Scientist: The target is a DsrE/DsrF-like family protein from Cytophagales: MKRSFLLTLFLIFGLGATWAQNNKTKQHKVVIQLTTPDTAAYRALSKQLNNLISVWKDADVVVVVHNKGINMLKKNTSNVSEEIKQLSGRGVKFLACEFTMQQQKLTKEDMLEGIFYTPYGLIEIITRQENGYHYLKGGF

The starting nanobody, numbered sequentially rather than by an antibody scheme, is: QVQLVESGGALVQPGGSLRLSCAASGFTSRITVMRWYRQAPGKEREWVAGMIVSDDIKSYEDSVKGRFTISRDDARNTVYLQMNSLKPEDTAVYYCNVNARDSYWGQGTQVTVSS

The two are predicted to dock like this:
């Protein structure tokens, strides 16, 4: 009788910890820089991202676009808007450089939905690397 | 078992406010991105707001910027959408979406803005 009661109490108290976060010791963290106006590079990057997250489903993937790479995330110039929507839904984070947007007189109304923003693309890339992200050049 | 439960949807008058909640439970992977979507009758589901959990970076759809605020409570593993200055065009079912290892969706909560 006492053993059954104690087991019941432990099971009740144990439920409060079931939402504990995954402590996988080998989460892959990647920051990808995209600067090119070449739309073929946008298609290549989209395929590479699909491959990466298919192999490493837990990967923390950040794509920073700045300079002419901003064209990947603009409504009127992107050739991969549907791919970006799908990749975003799978957890890939796309960050547009706000300084690039200011220089090109872009507003957030010009940009694809569901993306994020960073004040300075170069600083974002550096800060990510300081925080353990592996750097990759996007596209080619 | 992973669950996302939205709550807080209601009928409100134009200019009113609501706070939606999305309680996350059963996750064994780190939650990395939290988003709100909405779907009006006869329309496709559209993105409304999002945040990157680790960086507290937030983004909003243009029509809700300045009126809606996404936030989270880490202790309760809950994401919120504070909706102010509500308009009839905000009427929709609102869905919580989170990314961890996979993408997960809640069941939705109805928001109706009407006189």
């Amino acid at each position: 009788m006492k053993r059954s009661f104690l087991l019941t109490l432990f099971l009740i108290f144990g439920l409060g910890a079931t939402w504990a976060q995954n402590n996988k010791t080998k989460q892959h963290k990647v920051v990808i820089q995209l600067t090119t106006p070449d739309t073929a590079a946008y298609r290549a990057l989209s395929k590479q991202l699909n491959n990466l997250i298919s192999v490493w489903k837990d990967a923390d993937v950040v794509v920073v676009v700045h300079n002419k790479g901003i064209n990947m995330l603009k409504k009127n110039t992107s050739n991969v808007s549907e791919e970006i929507k799908q990749l975003s839904g799978r957890g890939v984070k796309f960050l547009a450089c706000e300084f690039t947007m200011q220089q090109q007189k872009l507003t957030k109304e010009d940009m694809l939905e569901g993306i994020f923003y960073t004040p300075y693309g170069l600083i974002e890339i550096i800060t990510r690397q300081e925080n353990g992200y592996h750097y990759l050049k996007g596209g080619f | 078992q992973v669950q996302l439960v939205e709550s807080g949807g209601a009928l409100v008058q134009p200019g009113g406010s609501l706070r939606l909640s999305c309680a996350a439970s059963g996750f064994t992977s780190r939650i990395t991105v939290m988003r709100w979507y909405r779907q009006a009758p006869g329309k496709e589901r559209e993105w409304v707001a999002g945040m990157i959990v680790s960086d507290d970076i937030k983004s909003y759809e243009d029509s809700v910027k300045g009126r809606f605020t996404i936030s989270r409570d880490d202790a309760r593993n809950t994401v919120y959408l504070q909706m102010n200055s509500l308009k009839p065009e905000d009427t929709a079912v609102y869905y919580c979406n989170v990314n961890a290892r996979d993408s997960y969706w809640g069941q939705g909560t109805q928001v109706t803005v009407s006189s």

Colleague: All the structures and binding outcomes here are computational predictions, and none comes from an assay.

Scientist: What does R30→S do in the binder's CDR1, where R30 hydrogen-bonds to target Q27?

Colleague: It is predicted to be tolerated, without a gain, so the parent sequence keeps R30. Serine makes no lasting contact, and the binder shifts, adding packing against target F116, Y117 and G89. That may offset the hydrogen bonds it loses.

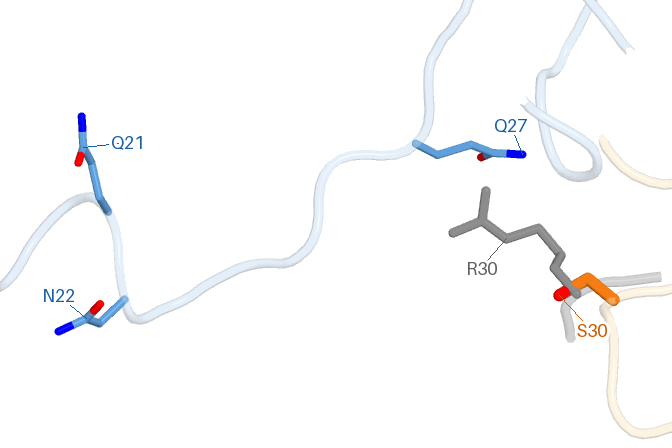
R30→S near target Q21, N22 and Q27, with the old side chain gray, the new one orange and target residues blue. Throughout, dashed lines are the polar contacts of just the one model drawn; the text follows the consensus of the predictions, so the two can differ.

Scientist: In CDR2, I52 rests against target K93 and F116. What about I52→F?

Colleague: This variant is expected to be a weaker binder and is set aside. No reliable binding arrangement emerges; perhaps the ring is too bulky for the space isoleucine fills.

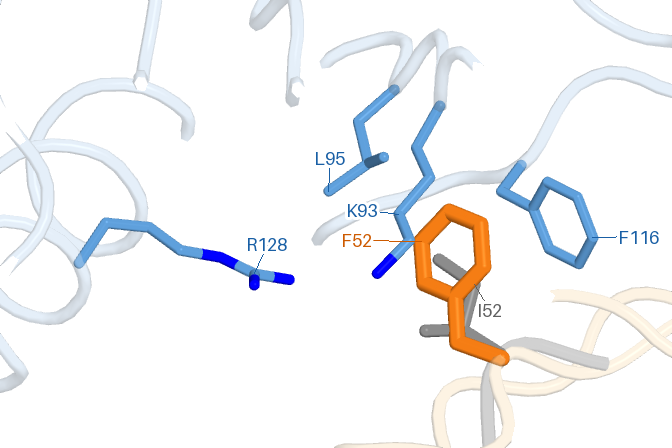
I52→F beside target K93, L95, F116 and R128.

Scientist: And K58→E, at a CDR2 residue that only grazes target F116?

Colleague: The mutation is predicted to be damaging, so K58 stays. The binder cannot be placed with confidence. Charge reversal may matter, but so faint a contact doesn't explain the result.

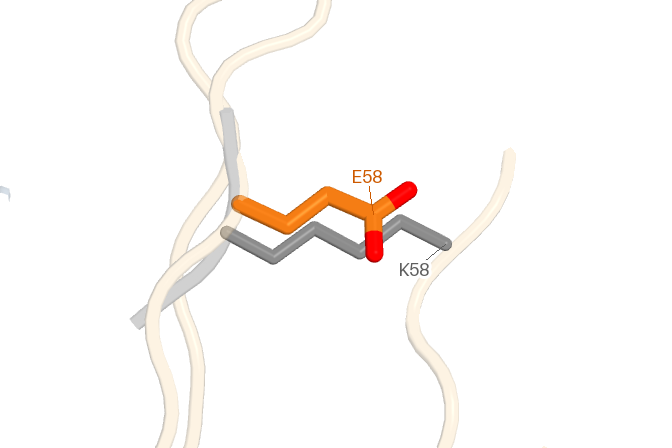
K58→E, with no target residue near enough to draw.

Scientist: Binder I57 also lies against target F116. How does I57→M fare?

Colleague: Predicted affinity is essentially unchanged, and I57 remains. Methionine reaches target L95 and Y117 as well as F116, so touching more residues apparently isn't enough.

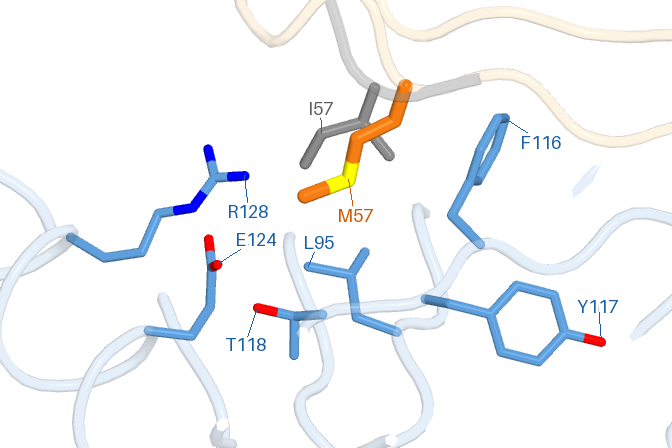
I57→M with target residues including L95, F116 and Y117.

Scientist: What if I57→Y changes that same contact with F116?

Colleague: That is expected to reduce affinity sharply, and it is dropped. There is no dependable model of the complex. A rigid ring probably cannot adapt to this space as flexible methionine can.

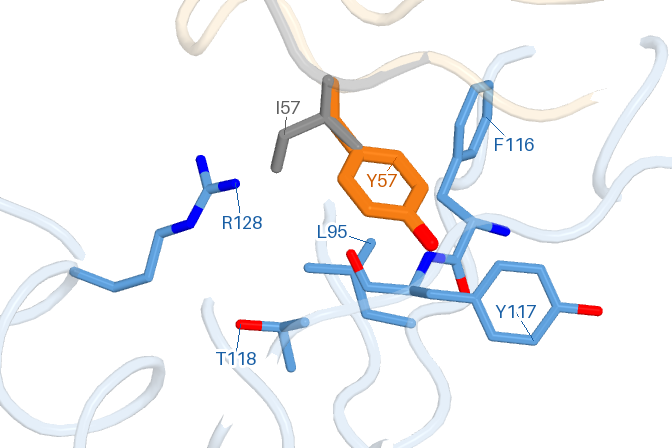
I57→Y overlaid on the parent's binding position, near target L95, F116 and Y117.

Scientist: Binder R35 hydrogen-bonds to the backbone of target S88. What happens with R35→E?

Colleague: The variant is expected to be a much weaker binder, so R35 is retained. No convincing placement is found. Glutamate is shorter, negative and unable to donate a hydrogen bond, which likely suits backbone carbonyls poorly.

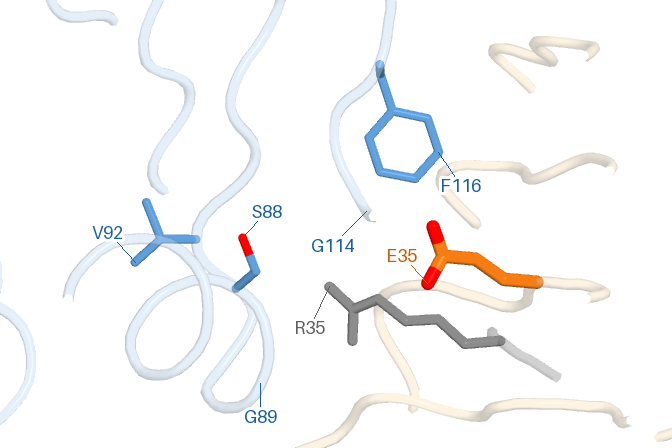
R35→E near target S88, G89 and G114.

Scientist: In CDR1, V33 touches target K93. What does V33→I bring?

Colleague: It is predicted to be advantageous and enters the parent sequence. I33 contacts target G91, K93 and F116, suggesting that its extra carbon fills spare room. The binder shifts too: its R35 switches from the backbone of target S88 to that of G114, its S54 bonds to K93, and its R30 loses the bond to Q27.

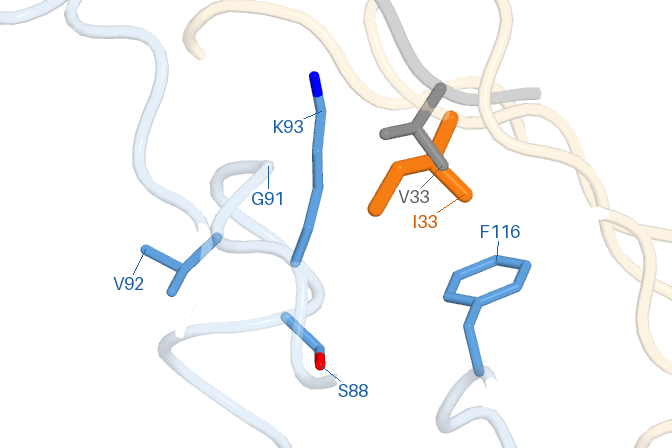
V33→I among target G91, K93 and F116.

Scientist: On that parent, what about S29→L, where the CDR1 serine just brushes target D58?

Colleague: It is predicted to be neutral and isn't adopted. Leucine also only skims D58, probably burying too little surface to matter.

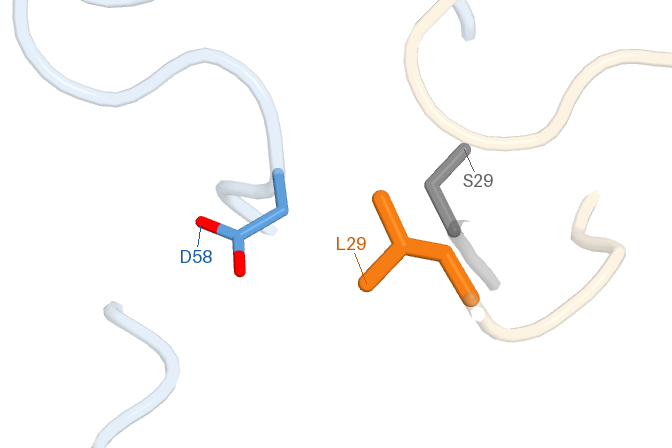
S29→L beside target D58.

Scientist: Binder I33 now sits against target G91, K93 and F116. How about I33→F?

Colleague: A weaker binder is expected, so I33 stays. The ring adds contacts with target S88 and V92, but binder R101 loses its packing against target K57. Extra bulk here may disturb the fit elsewhere.

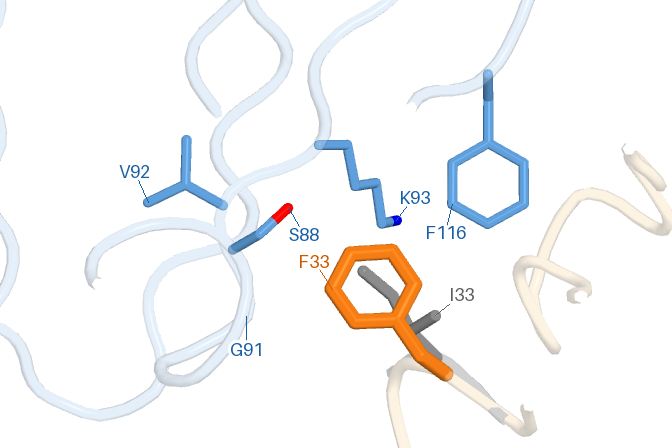
I33→F with target S88, G91, V92, K93 and F116.

Scientist: Take that CDR3 residue, R101, resting on target K57. What does R101→H do?

Colleague: It is expected to enhance affinity, and it joins I33 in the parent sequence. Histidine keeps the K57 contact and hydrogen-bonds to target R90 through both side chain and backbone. The backbone of binder R30 also bonds to target D58. A compact, mostly neutral ring plausibly suits the positive K57 and R90 better than arginine does.

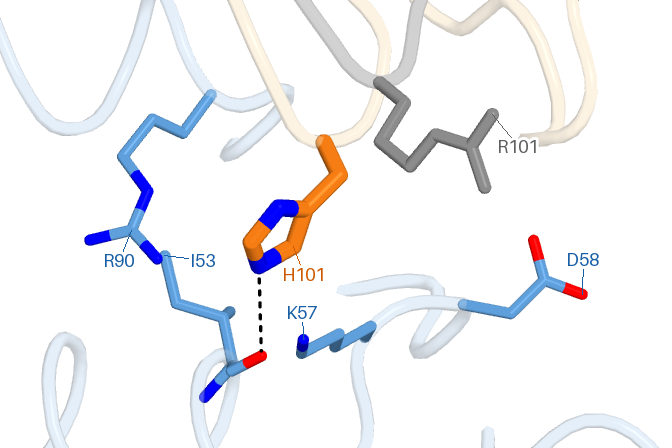
R101→H near target I53, K57, D58 and R90.

Scientist: Back at binder I57, still against target F116, what follows from I57→R?

Colleague: It is predicted to be tolerated but no better, so the parent is unchanged. Arginine bonds to the backbone of target Y117 and forms a salt bridge with E124. However, it approaches the target's positive R128, and hydrogen bonds disappear elsewhere, so the effects may cancel.

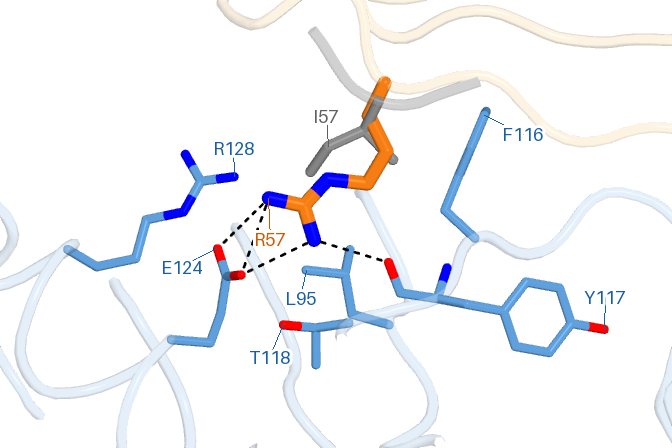
I57→R near target F116, Y117, E124 and R128.

Scientist: Binder R35 now bonds to the backbone of target G114. And R35→S?

Colleague: That is predicted to be severely damaging, and R35 stays. The complex has no trustworthy arrangement. Since neutral serine suffers as glutamate does, the likely problem is losing arginine's reach and positive, hydrogen-donating tip.

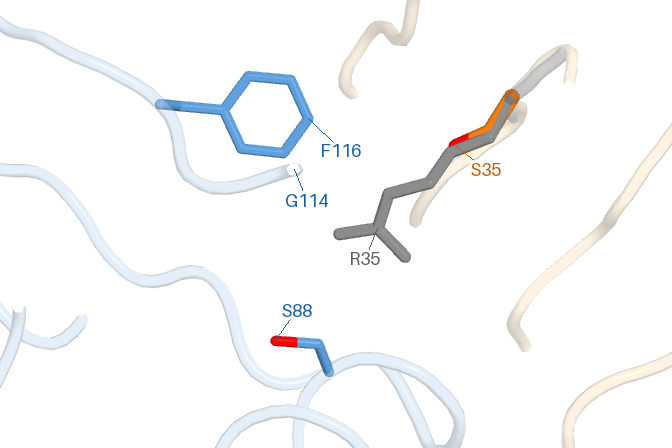
R35→S overlaid on the parent's binding position, with target S88, G114 and F116.

Scientist: With H101 present, binder I33 contacts target G91 and F116. What does I33→F do in this background?

Colleague: Here it is expected to reduce affinity greatly, and it is again discarded. The ring touches target S88, G91, K93 and F116, but the binder moves, and its R30 and H101 lose their backbone bonds to target D58 and R90. The larger penalty may arise because this parent has those bonds to lose.

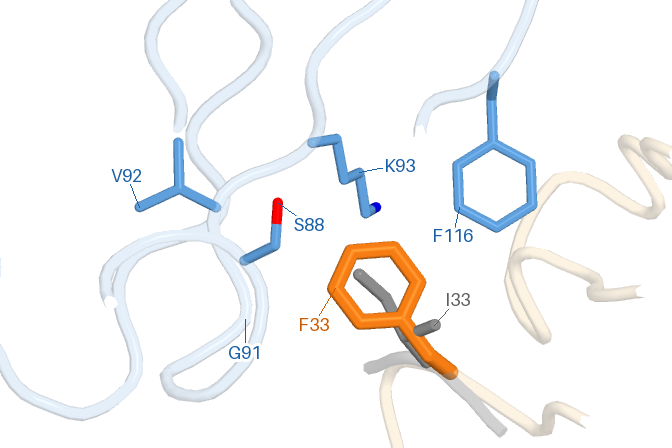
I33→F in the H101 background, among target S88, G91, K93 and F116.

Scientist: In CDR2, S59 bonds to the backbone of target I115 and leans on F116. What about S59→Y?

Colleague: A far weaker binder is expected, so serine is kept. The nanobody docks differently, with Y59 bonding to target Q86 and lying against G89 and R90. Tyrosine probably cannot fit where serine approaches the backbone so closely.

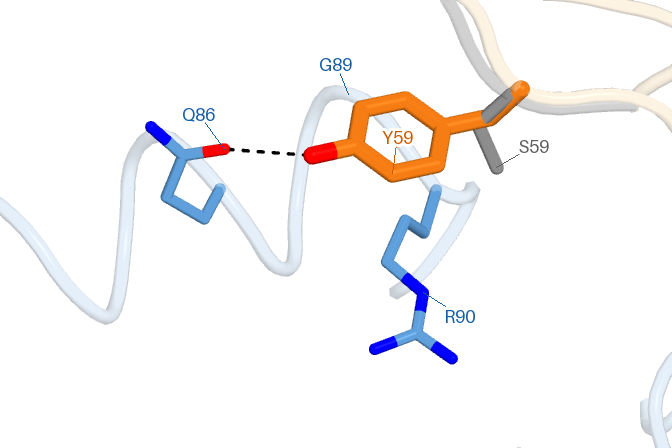
S59→Y with the parent binder overlaid on the variant's binding position, near target Q86, G89 and R90.

Scientist: How does F27→L fare, given that binder F27 has no consistent contact with the target?

Colleague: It is predicted to be damaging and is left out. Leucine makes no stable contact either, yet the binder shifts and its R30 loses hold of target Q27 and D58. F27 may support the shape of CDR1 from within.

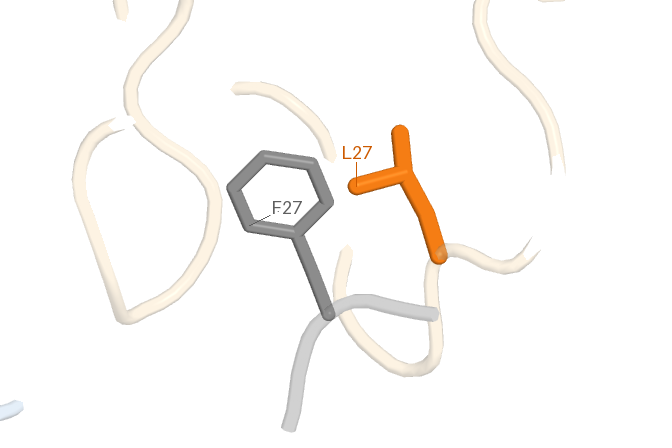
F27→L, with no target residue close enough to show.

Scientist: Also in CDR1, T32 lightly touches target G91 and K93. What comes of T32→K?

Colleague: This variant is expected to be a stronger binder and becomes the parent sequence. Lysine hydrogen-bonds to the backbones of target K57 and A59 and lies along D58 and G91. Its length likely brings a positive amine to carbonyls that threonine cannot reach.

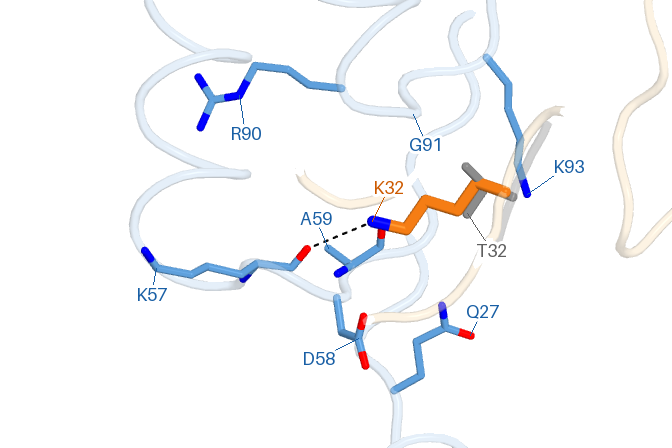
T32→K with target residues including K57, D58, A59 and G91.

Scientist: Which sequence is best overall?

Colleague: The one carrying T32→K + V33→I + R101→H, which has a confidently modelled interface and is expected to be a much stronger binder than the start: QVQLVESGGALVQPGGSLRLSCAASGFTSRIKIMRWYRQAPGKEREWVAGMIVSDDIKSYEDSVKGRFTISRDDARNTVYLQMNSLKPEDTAVYYCNVNAHDSYWGQGTQVTVSS

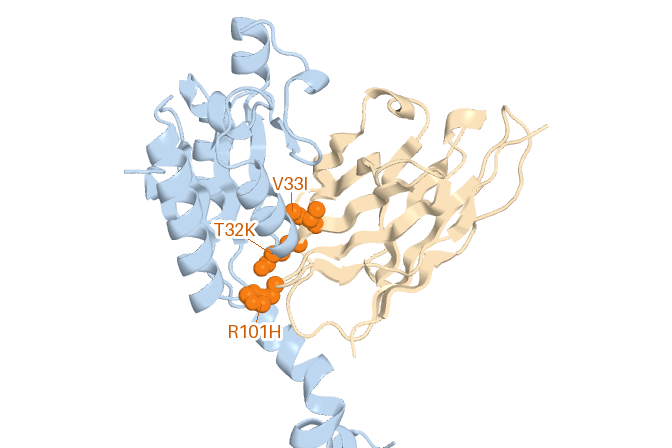
The whole final complex, target pale blue and binder pale orange, with the side chains from T32→K + V33→I + R101→H as orange spheres.

Scientist: So what does this target want from a binder?

Colleague: The predictions favor medium-sized aliphatic side chains around target F116 and K93, supplied by binder I33, I52 and I57. They also favor hydrogen bonds to exposed target backbone: long, positive K32 and R35 reach K57, A59 and G114, while small S59 fits against I115. In CDR3, compact, polar H101 suits target R90, and binder N99, A100 and S103 hold the target backbone at G89 and G91. Salt bridges link binder D55 to target R128 and binder R30 to target D58.

The predictions argue against aromatic rings at binder positions 33, 52, 57 and 59, and against shortening R35 or reversing its charge. They also favor keeping binder F27 and K58, despite their scant contact with the target. New contacts seem most useful when the surrounding fit survives.